# Designing an antibody Fv against a sigma-70 family factor

The target is a sigma-70 family RNA polymerase sigma factor from Actinomycetota, possibly a single domain of it.

Target sequence: MHTEEEIQRAAKLAEASDPSGVPMDDTTDLRAIAEAVDRVRAGEARIRELVVLARANGRSWGEIGIALGVSRQAARERFTEKVGT

Starting Fv, numbered sequentially along each chain: VH: EVQLQESGPSLVKPSQTLSLTCSVTGDSISINLWSWIRKFPGNKLEYMGYIDSDGDTYYHPSLKSRISITRDTSKNQYYLQLNSVTTEDTATYYCASGPFDVWGAGTTVTVSS VL: DIVLTQSPATLSVTPGDSVSLSCRASQSVSILLHWYQQKSHESPRLLIKYADQRESGIPSRFSGSGSGTDFTLSINSVETEDFGMYFCQQLYTALRTFGGGTKLEIK

All structures and effects on binding are computed from a model of the interface, not measured.

## Heavy-chain D56Y and light-chain L91V

Set against the starting design, this mutant is a weaker predicted binder. Heavy-chain Asp56 in CDR-H2 forms salt bridges with target Arg72 and Arg76, while light-chain Leu91 in CDR-L3 rests on target Ala56. The mutant cannot be placed reliably, but losing the charge is a likely cost. The start remains the incumbent.

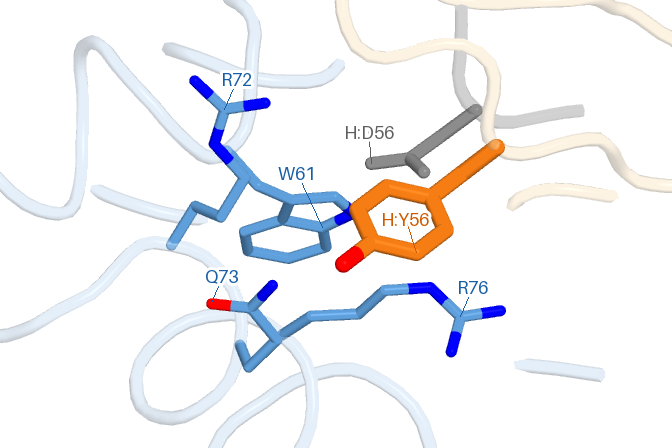
Heavy-chain D56Y, old side chain gray and new orange, with target Trp61, Arg72, Gln73 and Arg76 in blue. Throughout, dashed lines are the polar contacts of just the one model drawn; some don't hold up in repeat predictions, and the text doesn't count them.

## Light-chain L32I and Y92S

This pair is predicted to perform like the incumbent and is not kept. Light-chain Leu32 in CDR-L1 covers target Val52 and Leu53, and light-chain Tyr92 also meets Val52. The mutant's pose is uncertain, so contacts cannot explain the tie.

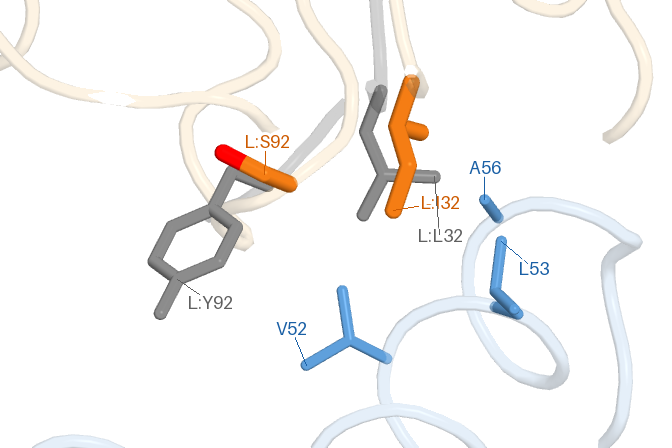
Light-chain L32I and Y92S with target Val52, Leu53 and Ala56.

## Heavy-chain N32T and light-chain Y92R

The model estimates that these changes leave binding about the same, and the incumbent stays. Heavy-chain residue 32 grazes target Asn57 and Gly58 either way. Light-chain Arg92 lies against target Val52 as the tyrosine does, suggesting that this contact needs no ring.

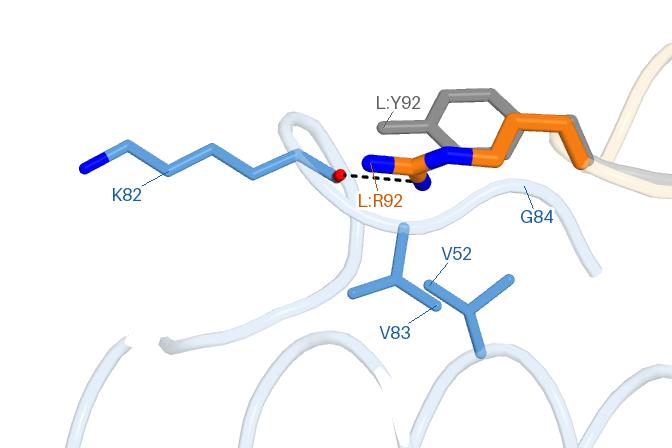
Light-chain Y92R with target Val52, Lys82, Val83 and Gly84.

## Heavy-chain D54A and light-chain Y50R

These changes reduce predicted affinity and are dropped. Heavy-chain Asp54 hydrogen-bonds to target Ser60 and the Gly62 backbone. Light-chain Tyr50 in CDR-L2 covers target Leu53 and Ala56 and hydrogen-bonds to Asn57. No dependable pose emerges, and losing either the carboxylate or the ring could be responsible.

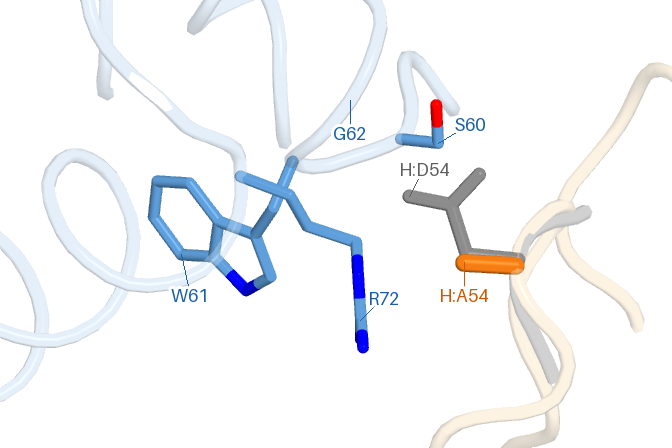
Heavy-chain D54A laid onto the earlier pose, with target Ser60, Trp61, Gly62 and Arg72.

## Heavy-chain G98A and P99T

In the model, this CDR-H3 mutant looks like a better binder, and it becomes the incumbent. Heavy-chain residue 98 stays peripheral, but Thr99 settles against target Asn57, which the proline only brushes. Heavy-chain Asp56 loses its packing against target Arg76. The new contact or altered loop flexibility may help, though neither change is tested alone.

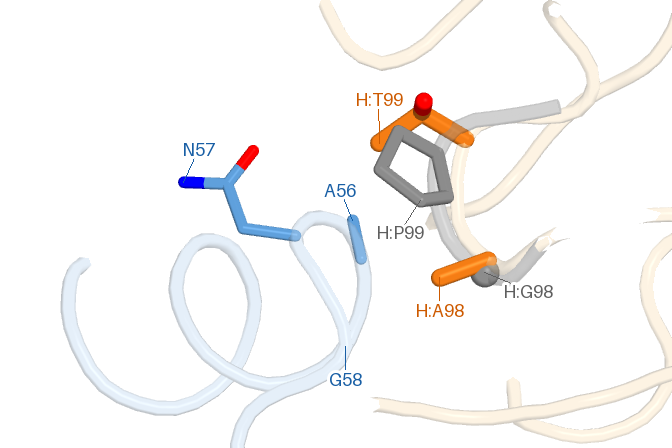
Heavy-chain G98A and P99T with target Ala56, Asn57 and Gly58.

## Light-chain L32F

The L32F mutant is a stronger predicted binder than the incumbent and is carried forward. Phenylalanine meets the same target residues, Val52 and Leu53, and its broad ring probably covers this hydrophobic helical surface better. Elsewhere, light-chain Ser30 gains a hydrogen bond to target Glu49, while light-chain Tyr50 and Thr93 pick up packing against target Ala56 and Gly84, respectively.

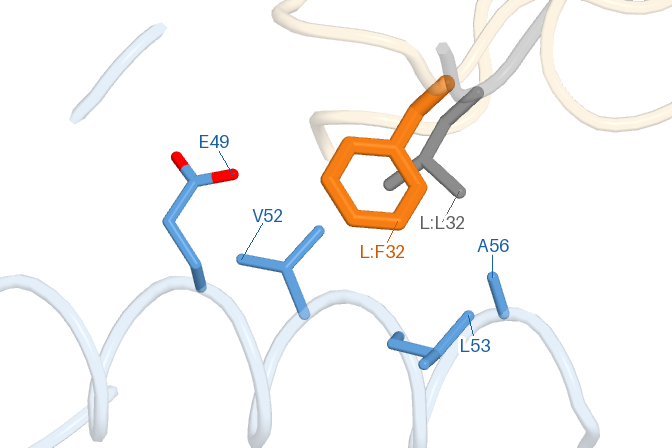
Light-chain L32F with target Glu49, Val52, Leu53 and Ala56.

## Heavy-chain S53L and light-chain Y50W

This mutant is predicted to underperform the incumbent badly. Heavy-chain Ser53 only skims target Ser60 and Glu63, whereas light-chain Tyr50 engages target Leu53, Ala56 and Asn57. Both replacements add bulk, and tryptophan lacks the tyrosine hydroxyl, but without a trustworthy pose the cause stays open.

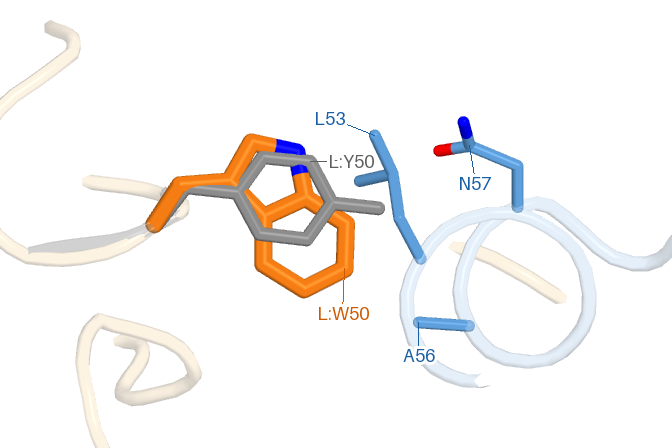
Light-chain Y50W laid onto the earlier pose, with target Leu53, Ala56 and Asn57.

## Heavy-chain N32T

The model estimates that N32T alone leaves binding essentially unchanged, so it is not kept. Like asparagine, threonine at this CDR-H1 position makes only glancing contact with target Asn57 and Gly58. Light-chain Thr93 loses its contact with target Gly84 at no apparent cost.

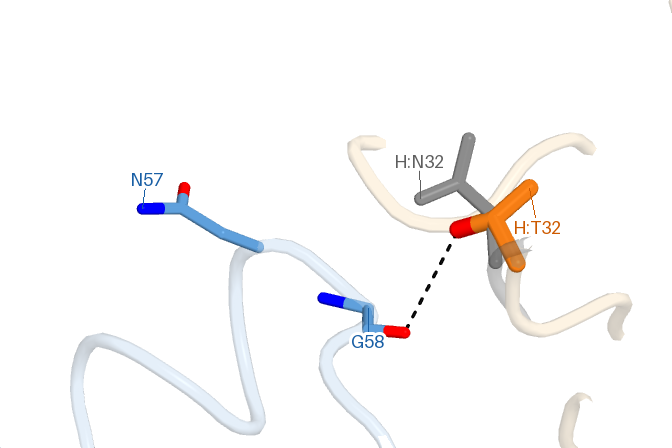
Heavy-chain N32T with target Asn57 and Gly58.

## Heavy-chain D52N and light-chain Y92F

Together these changes sharply reduce predicted affinity and leave the pose unresolved. Heavy-chain Asp52 forms a salt bridge with target Arg55, which a neutral amide cannot reproduce. That is the likelier cause, since phenylalanine retains the ring facing target Val52, and earlier pairs tolerate serine or arginine at light-chain 92.

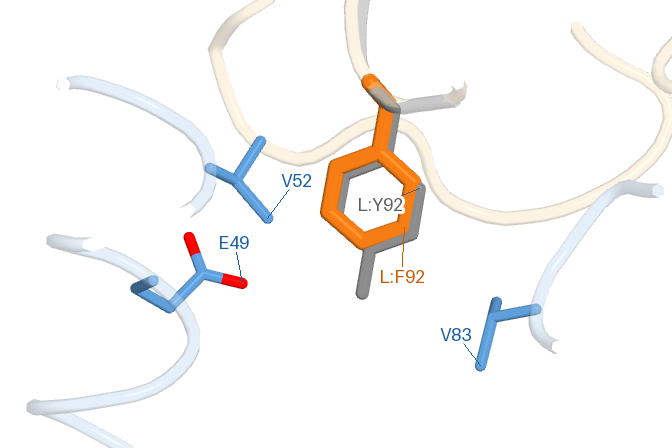
Light-chain Y92F laid onto the earlier pose, with target Glu49, Val52 and Val83.

## Heavy-chain D54Y

D54Y looks like a far worse binder in the model. In the incumbent, heavy-chain Asp54 hydrogen-bonds to target Ser60 and the backbone of Trp61 and Gly62, and pairs with Arg72. A small carboxylate suits the exposed amides at the start of a helix. Bulky, neutral tyrosine presumably cannot stand in, and the mutant has no reliable pose.

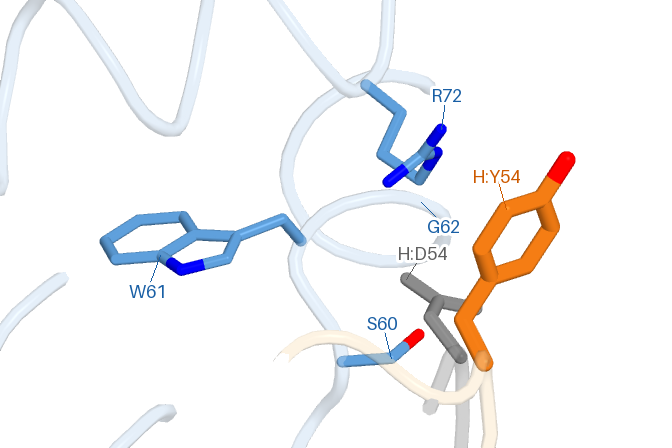
Heavy-chain D54Y with target Ser60, Trp61, Gly62 and Arg72.

## Light-chain F32Q

Set against the incumbent, F32Q is a much weaker predicted binder. It replaces the ring over target Val52 and Leu53 with a flexible polar amide, and the complex becomes uncertain. Given the results for leucine, isoleucine and phenylalanine, this position appears to need a hydrophobic side chain.

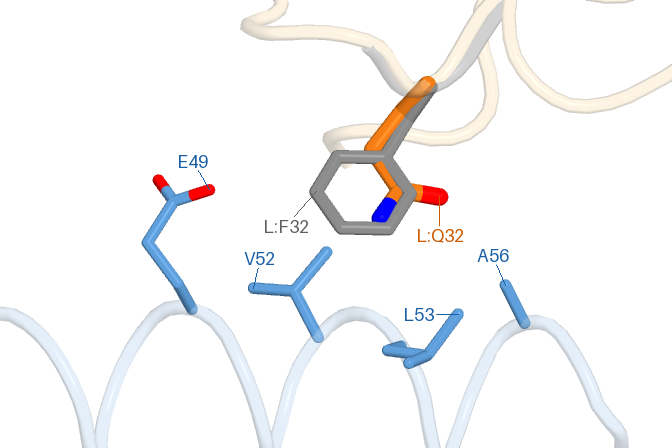
Light-chain F32Q laid onto the earlier pose, with target Glu49, Val52, Leu53 and Ala56.

## Heavy-chain D56E and light-chain F32N

This mutant is computed to fall far short of the incumbent, with no convincing pose. Asparagine again offers a polar group to target Val52 and Leu53. Glutamate keeps the charge facing target Arg72 and Arg76 but adds length. The light-chain change could explain the whole loss, so glutamate's effect is unknown.

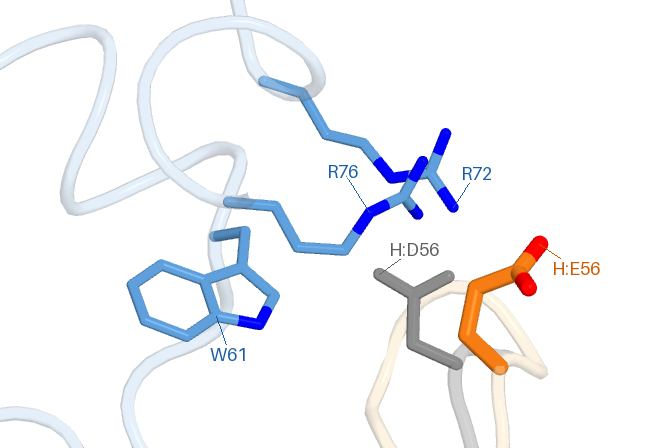
Heavy-chain D56E laid onto the earlier pose, with target Trp61, Arg72 and Arg76.

## Heavy-chain L33I and light-chain S30I

The model estimates that this pair diminishes binding. Heavy-chain Ile33 keeps the leucine's contact with target Gly58 and adds Arg55. Light-chain Ile30 trades a hydrogen bond to target Glu49 for packing, and light-chain Thr93 leaves target Gly84. A nonpolar group against a carboxylate may be unfavorable, as may the altered branching at heavy-chain 33.

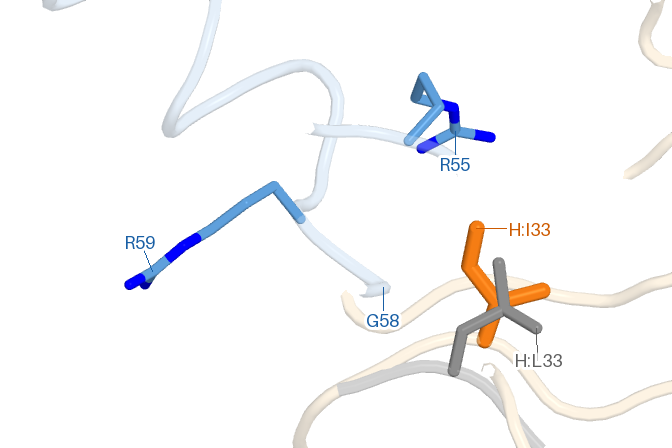
Heavy-chain L33I with target Arg55, Gly58 and Arg59.

## Heavy-chain D56N and light-chain L95I

These changes greatly reduce predicted affinity, and the mutant cannot be positioned with confidence. Light-chain Leu95 has no consistent target contact, so suspicion falls on heavy-chain Asn56. It has nearly the shape of aspartate but lacks the charge that pairs with target Arg72 and Arg76.

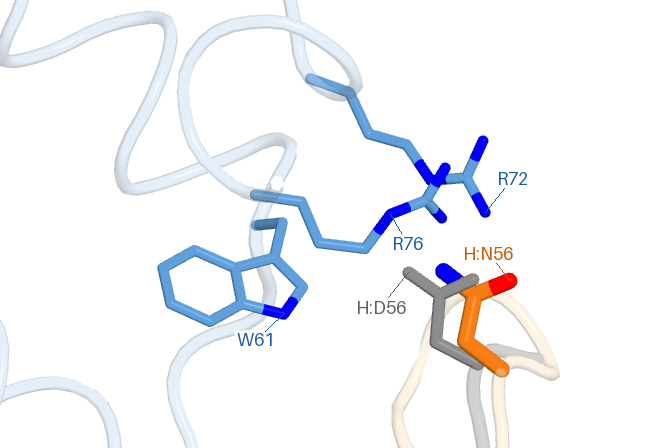
Heavy-chain D56N laid onto the earlier pose, with target Trp61, Arg72 and Arg76.

## Heavy-chain S53A and light-chain A94E

This mutant looks like a better binder in the model and becomes the incumbent. Light-chain Ala94 makes no stable contact, whereas Glu94 forms a salt bridge with target Arg55. Heavy-chain residue 53 remains marginal, near target Ser60. The new bridge plausibly drives the gain, although the changes are not separated. There are apparent costs too: light-chain Arg96 now lies near the like charge of target Arg55, and heavy-chain Asp54 loses its bridge to target Arg72.

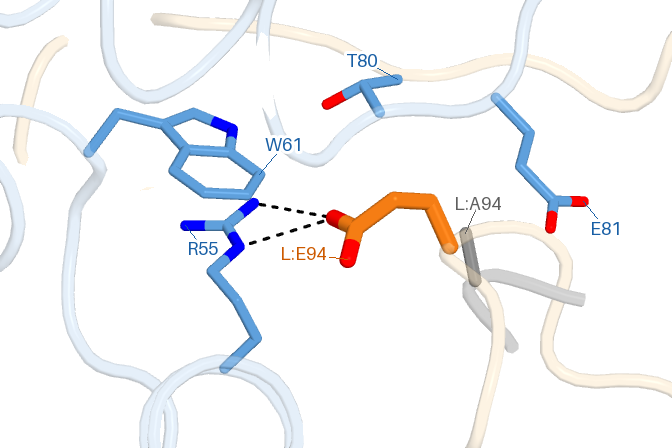
Light-chain A94E with target Arg55, Trp61, Thr80 and Glu81.

## Heavy-chain L33I and light-chain R96K

This pair is predicted to underperform the incumbent. Light-chain Lys96 escapes the like-charge contact with target Arg55 but gives up the hydrogen bond to its backbone. Heavy-chain Ile33 adds a backbone hydrogen bond with target Gly58, while heavy-chain Asp54 loses packing against target Ser60. Either change could be responsible, as both mutants containing L33I fare worse.

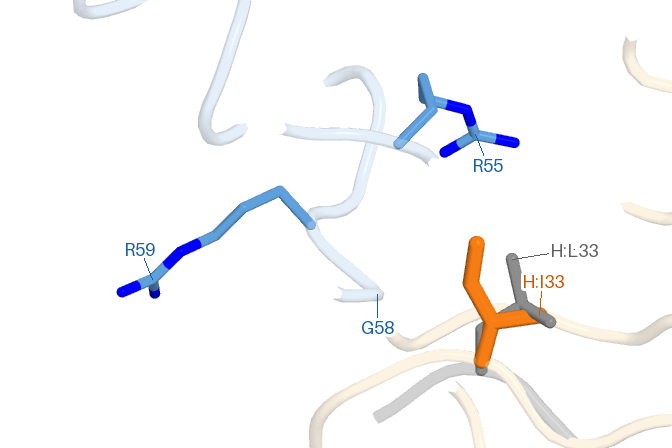
Heavy-chain L33I with target Arg55, Gly58 and Arg59.

## Heavy-chain I31S and N32T

The model estimates that these changes boost binding, and both are kept. Heavy-chain residue 31 has no persistent contact before or after, but Thr32 now hydrogen-bonds to the backbone of target Gly58, which the asparagine only grazes. N32T alone is neutral in an earlier incumbent, so heavy-chain Ser31 or the intervening changes may help position the loop.

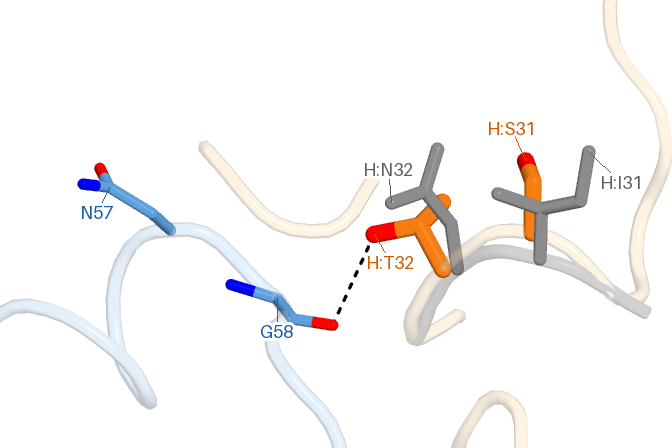
Heavy-chain I31S and N32T with target Asn57 and Gly58.

## Heavy-chain I29V and light-chain L91V

These changes are neutral for predicted affinity, and the incumbent stays. Heavy-chain residue 29 makes no lasting contact either way, and light-chain Val91 meets target Ala56 as leucine does. This tolerance suggests that heavy-chain D56Y explains the first mutant's loss.

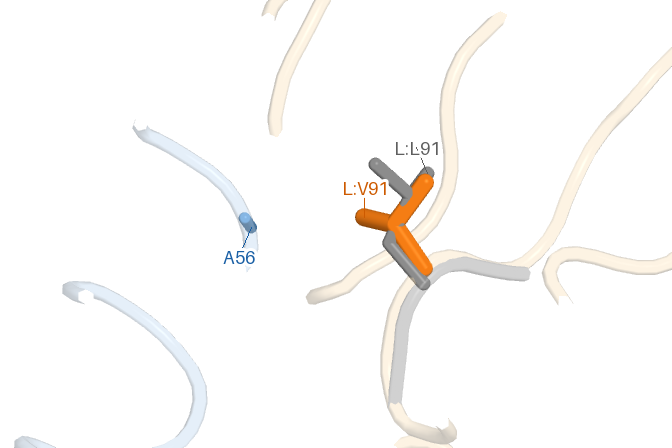
Light-chain L91V with target Ala56.

## The final design and what the target wants

The best design carries heavy-chain I31S, N32T, S53A, G98A and P99T with light-chain L32F and A94E. Its predicted binding is far better than the starting design's, and its interface is modelled with moderate confidence.

Final sequence: VH: EVQLQESGPSLVKPSQTLSLTCSVTGDSISSTLWSWIRKFPGNKLEYMGYIDADGDTYYHPSLKSRISITRDTSKNQYYLQLNSVTTEDTATYYCASATFDVWGAGTTVTVSS VL: DIVLTQSPATLSVTPGDSVSLSCRASQSVSIFLHWYQQKSHESPRLLIKYADQRESGIPSRFSGSGSGTDFTLSINSVETEDFGMYFCQQLYTELRTFGGGTKLEIK

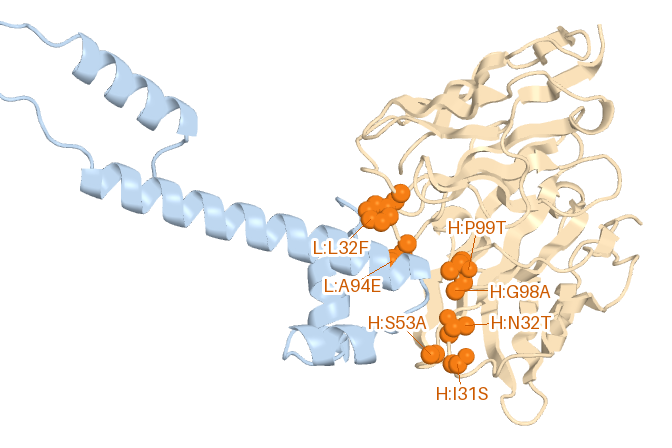
The final complex, target pale blue and binder pale orange, with side chains that differ from the start as orange spheres.

The predictions favor acidic side chains facing the target's arginines: heavy-chain Asp52 and light-chain Glu94 at Arg55, and heavy-chain Asp56 at Arg72 and Arg76. They also favor a compact aspartate at heavy-chain 54, beside target Ser60 and Gly62. On the target's Val52 and Leu53 patch, light-chain Phe32 is the one improvement isolated by a single change.

Around these anchors, paired changes suggest keeping light-chain Tyr50 for its ring and hydroxyl, light-chain Ser30 and Arg96 for their hydrogen bonds, and heavy-chain Thr32, Leu33 and Thr99 against target Asn57 and Gly58. Light-chain 91 and 92 appear more forgiving. The predictions argue against neutralizing the CDR-H2 aspartates, making light-chain 32 polar and, less certainly, replacing light-chain Tyr50 or putting isoleucine at heavy-chain 33.